# Reading a minibinder's interface with a large polyvalent protein-associated domain

A tryptophan stands out among the many lysines and arginines at this largely helical site on the target, a large polyvalent protein-associated domain-containing protein from Bacteria candidate phyla. Its designed partner is a minibinder of 89 residues.

Target sequence: MPYKTKSAKFSGTSLKDAGKNARRIYNKVIVNTKRKPFVRSAYFKNEKIFFDYFWDHLKQKGPKARFKRLQFFEAAVELIKNSKAAPALDRRSDKNEILYRFEGIIKNSNEKFYVQIKENKKNGNKYFMSCFPDQ

Starting binder sequence: SPDFIVDVDEEDKAKLKAVFDKFEAARDAGDTEAAKRLYRELLDLDNEVVEGVPPYPPSNGGYYDYDYYYENNPYLEENIEFLKALFAQ

Folding the sequences together gives this model.
């Protein structure tokens, strides 16, 4: 069963406002603002999920793709923190890295979205990579 | 109607254009190393002024390296066209 979020999708239309909202959420929920910021995952039994890659991965995308990801940022953070639902493994997983794809649903709109977390197989460290709508 | 709105003031637009013009000049000159460096700078500034997201520290791994942003970025042409459209406003 996919995780149903209490958080809504960002409802505004301004890219700048979407970015500010995502940053506001990030600043509220991260544990360490001066080093490697993280949130703890319910599925991974309270393990740290680092945010290092998320912002740099986001900035390499086009503005439409960036807006879509920012719209789901709050819901994605909620999913990471609270969902115990099992993810799928992405086909791009290999000997060095496991790519997990978690499925979420925005409760109010029934919109499906995904959260991707990457695991480095050498050290077990996990990174929030992206979130995006289905379609 | 567009899916989203971009609202960048004239001062920030001028900052973006100054970096963008240097980037295009390096690219036109075939100076690939300068173009890669300027593109990374352009992305950082674009994120800051277009999205209101301050620069963040680089992470470890291939997603953040200079060559990946330029040589492997499927959004390169879309980003260039977006900026050109922004400057034409």

Every structure here, and every gain, loss or lack of change in binding, is a computational estimate rather than a measurement. Each mutant is made from and compared with the template, meaning the best design so far. Mutations are always in the binder, and target residues are identified as such.

## The central loop and helix 3

Q: Binder Y56, in the central loop, rests against target W55. What does Y56->W do?

A: Predicted binding stays about the same, and the template is kept. The larger ring reaches target Y26 as well as W55, while binder Y64 loses touch with target D56. The extra aromatic surface appears to bring no net benefit.

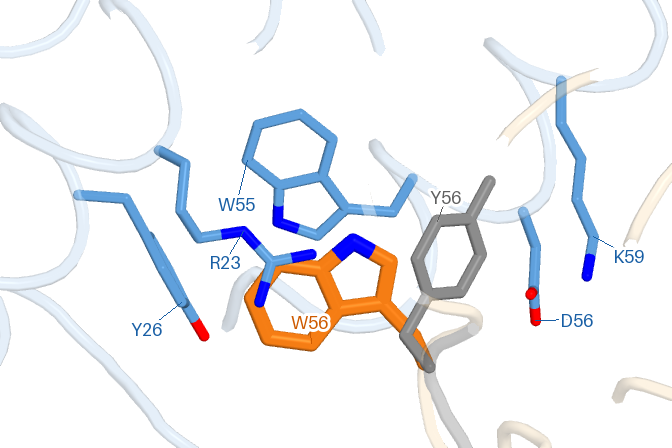
Y56->W near target Y26 and W55, with the old side chain in gray, the new one in orange and target residues in blue. Here and below, any dashes link polar atoms that lie close in one sampled model; the discussion ignores those that don't recur across predictions.

Q: Binder D65, in helix 3, has no consistent partner on the target. How does D65->Y fare?

A: It is predicted to improve binding, and this mutant becomes the template. The tyrosine only grazes target K118, and binder Y64 parts from target D56, so the contacts explain little. Removing a negative charge near that target aspartate may help.

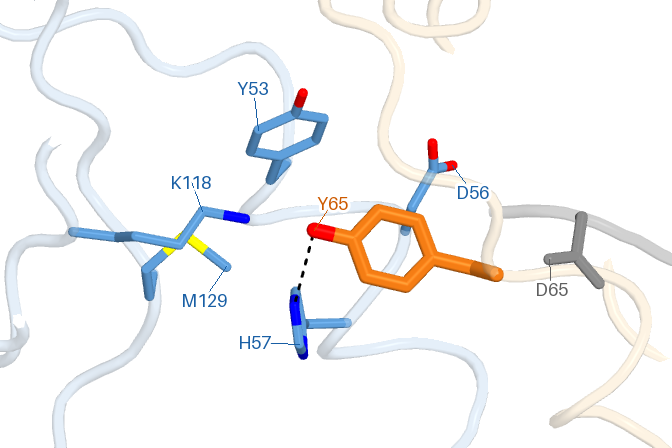
D65->Y with target Y53, D56, H57 and K118.

Q: Binder P54 lies against target R23 from the central loop. What follows from P54->S?

A: The mutation is predicted to weaken binding greatly. The mutant cannot be placed reliably on the target, so its contacts are unknown. Proline restricts the backbone and offers a nonpolar ring, and a flexible, polar serine probably replaces neither function.

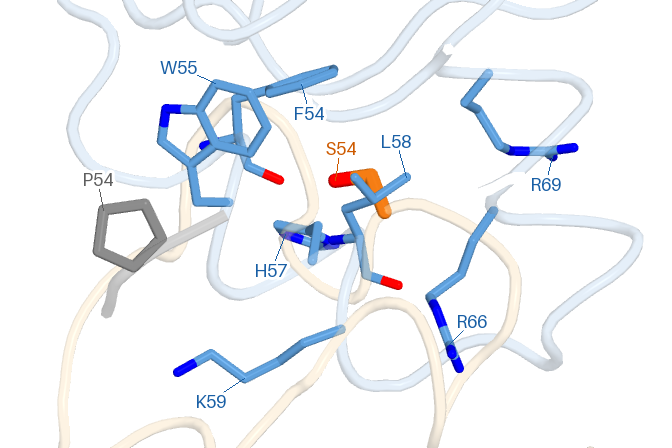
P54->S laid onto the template's pose, with target residues including W55, L58 and K59.

## Around the target's K59 to F67 stretch, and the binder's loops

Q: Binder N47 in helix 2 brushes target K59, and binder F82 in helix 4 leans on target P63. What is the effect of N47->D + F82->I?

A: Together they are predicted to impair binding severely, and no dependable model of the complex emerges. Another acid beside binder D44 and D46 may be unfavorable, or isoleucine may fall short of target P63. Neither mutation is tested alone.

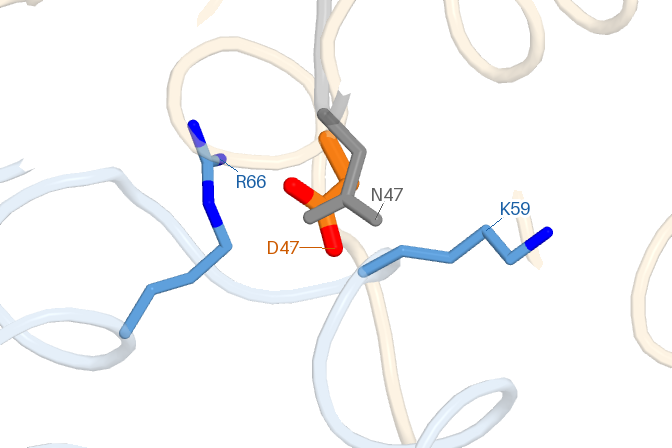
N47->D laid onto the template's pose, with target K59 and R66.

Q: Binder F4, in the N-terminal loop, nestles among target L15, P63, K64 and F67. What happens with F4->D?

A: A large loss of binding is predicted, with the binder's position left uncertain. Although a lysine is nearby, this patch is mostly nonpolar. A short, charged side chain would likely cover it poorly and be costly to shield from water.

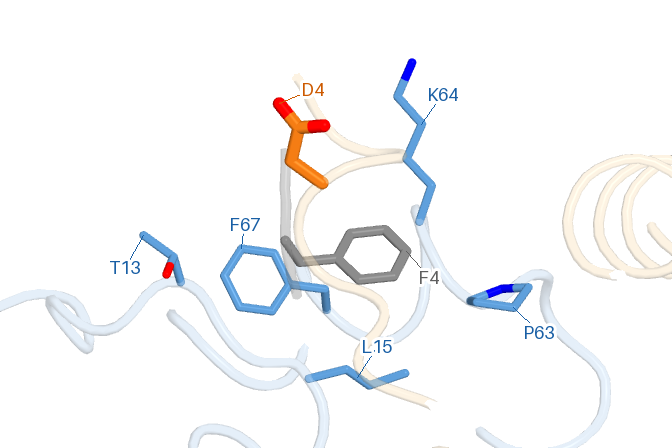
F4->D among target L15, P63, K64 and F67.

Q: Binder P55, in the central loop, makes no lasting contact with the target. How does P55->G compare with the template?

A: It is predicted to weaken binding sharply, and no trustworthy bound arrangement is found. Glycine allows far more backbone motion than proline, so the proline plausibly works indirectly, holding its neighbors in position to meet the target.

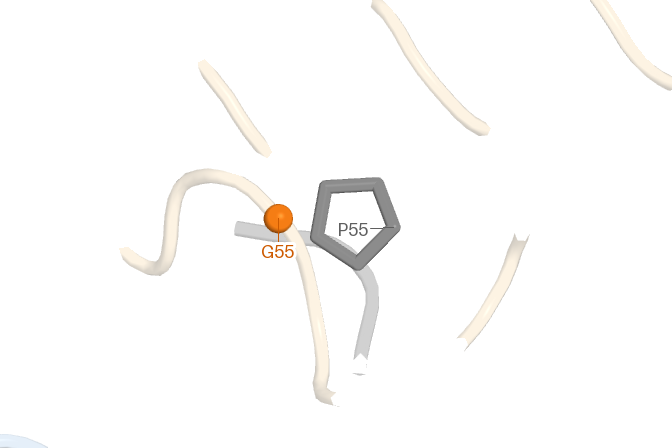
P55->G, with no target residue close enough to be drawn.

Q: Binder E78, in helix 4, sits against target P63. What does E78->A change?

A: This mutation is predicted to impair binding, though its contacts cannot be assigned with confidence. The methylene groups of glutamate can cover a proline ring, and alanine may be too short to do so.

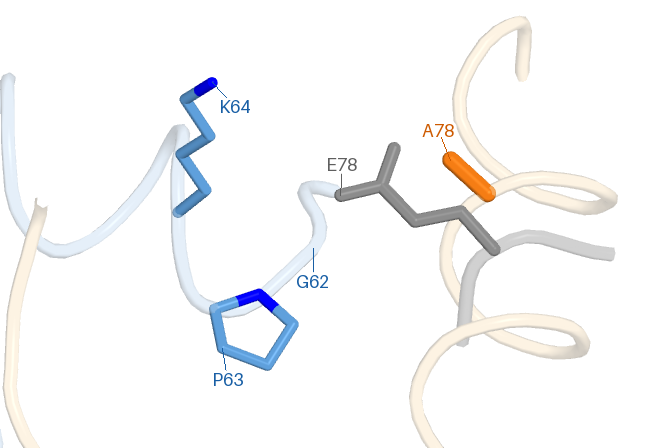
E78->A beside target G62, P63 and K64.

Q: Binder V49 in helix 2 hydrogen-bonds through its backbone to target K16, and binder loop residue N73 bonds to the backbone of target Q60. What comes of V49->I + N73->E?

A: The pair is predicted to weaken binding considerably, leaving the complex poorly defined. Unlike asparagine, a charged glutamate side chain cannot donate a hydrogen bond, which is one possible cause. The added bulk of isoleucine could also contribute.

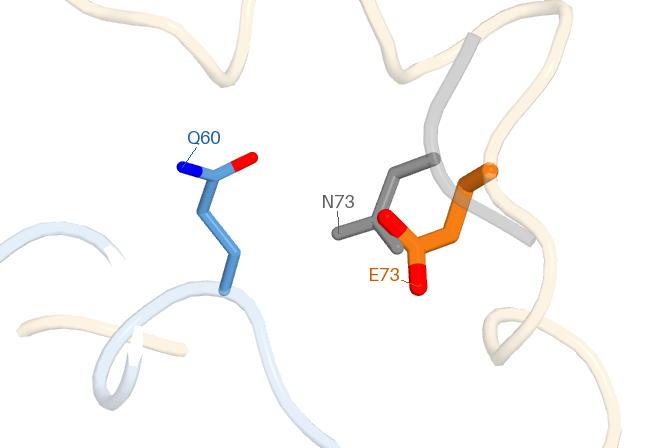
N73->E next to target Q60.

Q: Binder D3, in the N-terminal loop, forms a salt bridge with target K64. How does D3->Q turn out?

A: It is predicted to impair binding strongly, and the model settles on no reliable placement. Neutral glutamine cannot form the salt bridge, suggesting that the charge matters in this template. D65->Y is still the only mutation carried forward.

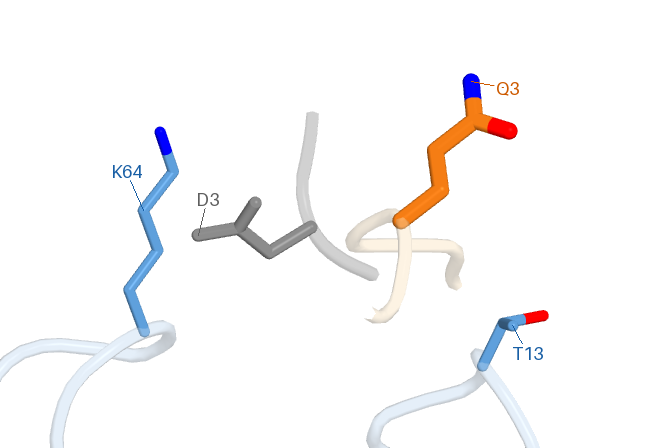
D3->Q with target T13 and K64.

## The surface between target L15, W55 and L70

Q: Binder L43 in helix 2 lightly contacts target K59 and Q60, while binder V53 in the central loop meets target W55. What does L43->A + V53->L do?

A: The combination is predicted to strengthen binding greatly, and both mutations enter the template. Binder A43 just reaches target K59, while L53 spreads across target G19, R23 and W55. Binder V50 gains a backbone-to-backbone hydrogen bond with target K16, and binder N79 bonds to target R66 and the backbone of target K61. Leucine's longer reach may seat the binder better, but the trimming of position 43 could share the credit.

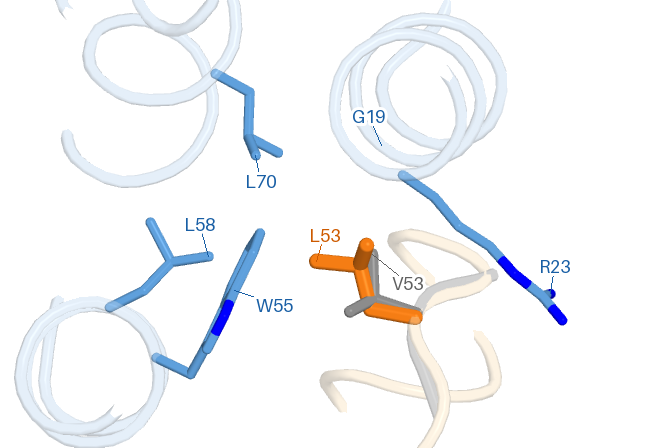
V53->L among target G19, R23, W55, L58 and L70.

Q: Binder E51, in helix 2, lies along target L15, R66 and L70 and forms a salt bridge with that arginine. What is the result of E51->F?

A: The mutation is predicted to improve binding and joins the template. The ring keeps those neighbors and adds target P63 and F67. Binder N47 now hydrogen-bonds to target R66 in place of binder N79, and binder L53 leaves target R23. Filling this largely hydrophobic pocket seems to be worth more than the salt bridge.

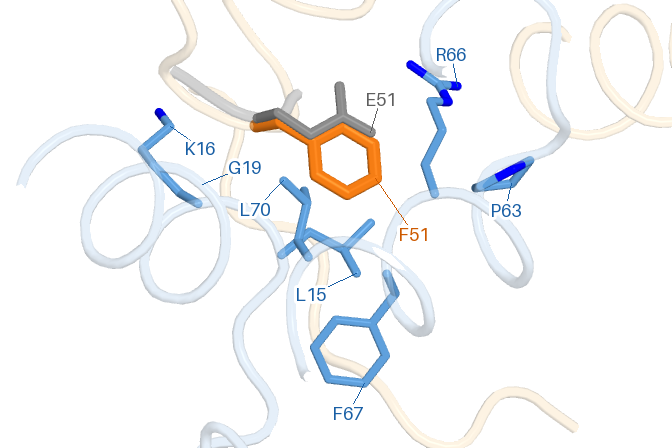
E51->F surrounded by target L15, P63, R66, F67 and L70.

Q: Binder loop residue I5 pairs its backbone with those of target T13 and L15 and rests on that threonine. Binder L53 now contacts target G19, W55 and L70. How does I5->L + L53->I fare?

A: Little change in binding is predicted, so the template stands. Both positions keep their partners. Backbone hydrogen bonds need no particular side chain, and exchanging these isomers preserves size and hydrophobicity, which probably explains the tolerance.

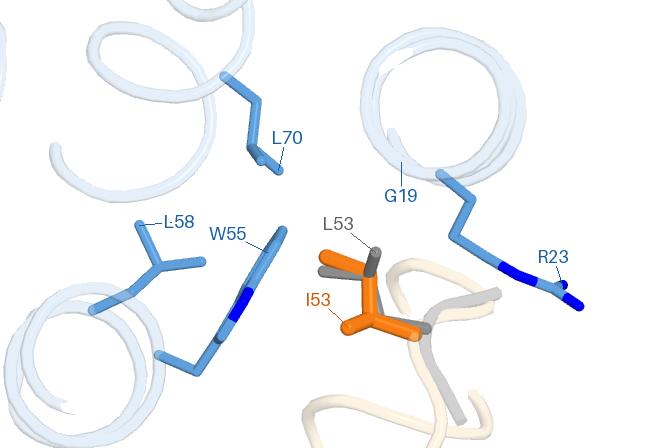
L53->I with target G19, W55 and L70.

## Helix 2, the central loop and helix 4

Q: In helix 2, binder D46 forms a salt bridge with target R66, and binder V50 touches target L15 while bonding backbone to backbone with target K16. What follows from D46->M + V50->L?

A: The computed effect is roughly neutral, and neither mutation is kept. Both new side chains meet target P63, the bond to target K16 persists, and the backbone of binder A43 bonds to target R66. Meanwhile binder F4, Y68 and N79 lose their respective contacts with target P63, Q60 and K61. The gains and losses may cancel.

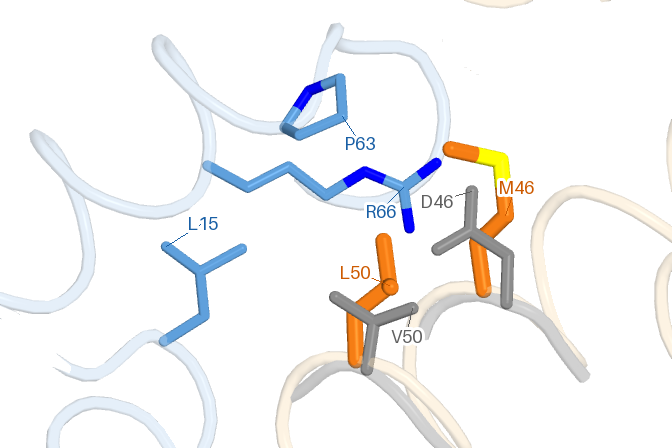
D46->M + V50->L near target L15, P63 and R66.

Q: In the central loop, binder G52 skims target K16 and R23, and binder Y56 lies against target Y26 and W55. What happens with G52->Q + Y56->M?

A: This mutant is predicted to weaken binding markedly. Binder Q52 contacts target K16 and K20 and makes a backbone hydrogen bond to target R23. Binder M56 shifts to target D56 and K59, and binder L53 also meets that lysine. Lost are the salt bridge from binder D44 to target K59, the bond from binder V49 to target K16, and the contact of binder F51 with target F67. The loop appears to rearrange and disturb helix 2, and either mutation could be responsible.

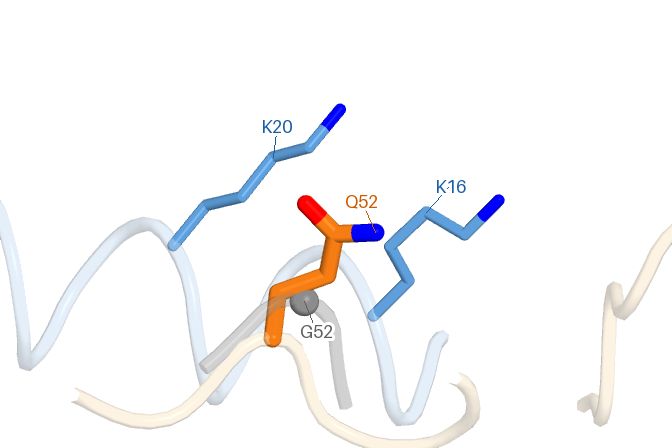
G52->Q beside target K16 and K20.

Q: Binder Y75, in helix 4, covers target Q60, K61, G62 and A65. What is the effect of Y75->S?

A: Binding is predicted to remain much as it was, and the template keeps its tyrosine. Serine touches only target K61, while binder Y69 gains contact with target D56 and binder Y68 leaves target Q60. The ring's broad coverage of this fairly polar surface apparently contributes little.

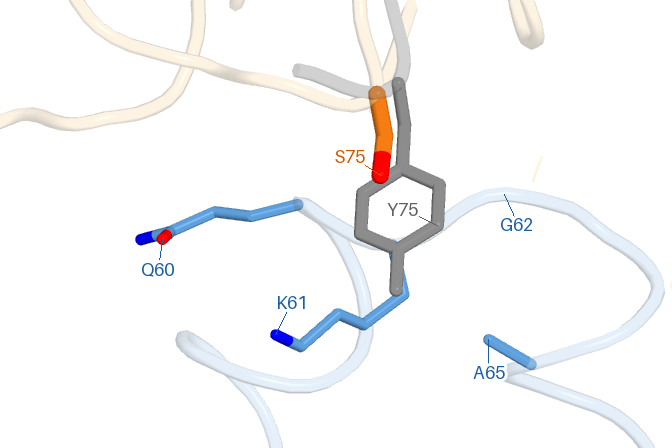
Y75->S with target Q60, K61, G62 and A65.

## Beside target R23 and R66

Q: Binder L53 reaches from the central loop to target G19, W55 and L70. How does L53->D turn out?

A: It is predicted to impair binding heavily. Aspartate forms a salt bridge with target R23 but gives up the leucine's nonpolar contacts. Binder V50 and F51 also separate from target L15 and F67 respectively, and binder N79 loses its bond to target K61. Valine, leucine and isoleucine all contact target W55, and an ion pair seems a poor substitute for such packing.

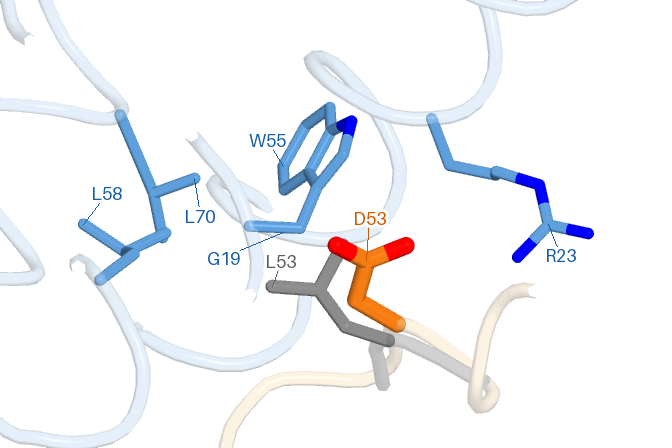
L53->D near target G19, R23, W55 and L70.

Q: Binder D46 pairs its charge with target R66 from helix 2. What does D46->M do on its own?

A: It leaves predicted binding essentially unchanged and is not carried forward. Methionine lies along target R66, which also bonds to the backbone of binder A43. Binder Y65 replaces Y68 against target Q60, and binder F4 loses target P63. The new contacts with the arginine may offset the missing salt bridge.

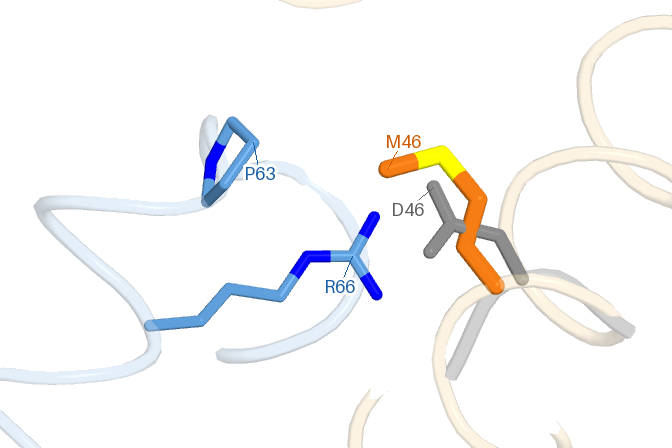
D46->M beside target P63 and R66.

Q: Binder F51, in helix 2, sits among target L15, P63, R66, F67 and L70. What comes of F51->R?

A: The mutation is predicted to weaken binding drastically, so phenylalanine stays. Of those partners, arginine keeps only target R66, bringing like charges together. Binder D7 and N79 gain hydrogen bonds to target S14 and Q60, but binder N47 and V50 lose theirs to target R66 and K16, and binder L53 leaves target L70. Repulsion and an unfilled pocket are the likely causes.

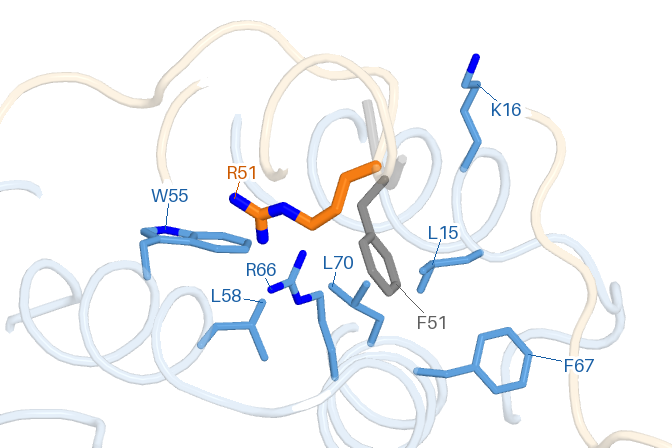
F51->R with target L15, R66, F67 and L70.

## The whole interface

The best design overall carries L43->A + E51->F + V53->L + D65->Y. It is predicted to bind far better than the starting design, and its interface is modelled with confidence.

Best binder sequence: SPDFIVDVDEEDKAKLKAVFDKFEAARDAGDTEAAKRLYRELADLDNEVVFGLPPYPPSNGGYYYYDYYYENNPYLEENIEFLKALFAQ

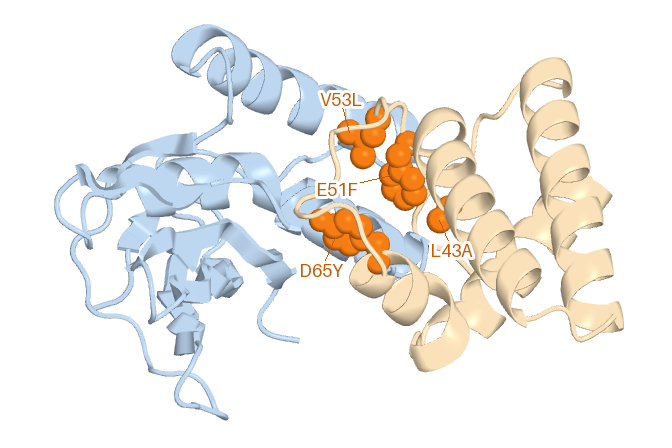
The whole final complex, with the target in pale blue, the binder in pale orange and side chains that differ from the start as orange spheres.

The predictions favor hydrophobic side chains at the heart of this positively charged site. Phenylalanine suits binder positions 4 and 51, both against target L15, P63 and F67. Position 53 calls for an aliphatic residue such as leucine or isoleucine against target G19, W55 and L70. Every charged residue tried at these positions fares worse, even when it forms a salt bridge.

Around that core, the models favor prolines at binder positions 54 and 55, tyrosine over aspartate at 65, and glutamate over alanine at 78. Aspartate is preferred to glutamine at 3, although its salt bridge is not among the final contacts. Backbone hydrogen bonds from binder I5, D7, V49 and V50 to target T13, L15 and K16 line one side of the modelled interface. There is latitude for methionine at binder position 46, tryptophan at 56 and serine at 75.

The predictions argue against charge in the nonpolar pockets, especially a positive one facing target R66, and against replacing the prolines at 54 and 55. They also disfavor N47->D + F82->I, V49->I + N73->E and G52->Q + Y56->M, without showing which member of each pair is responsible.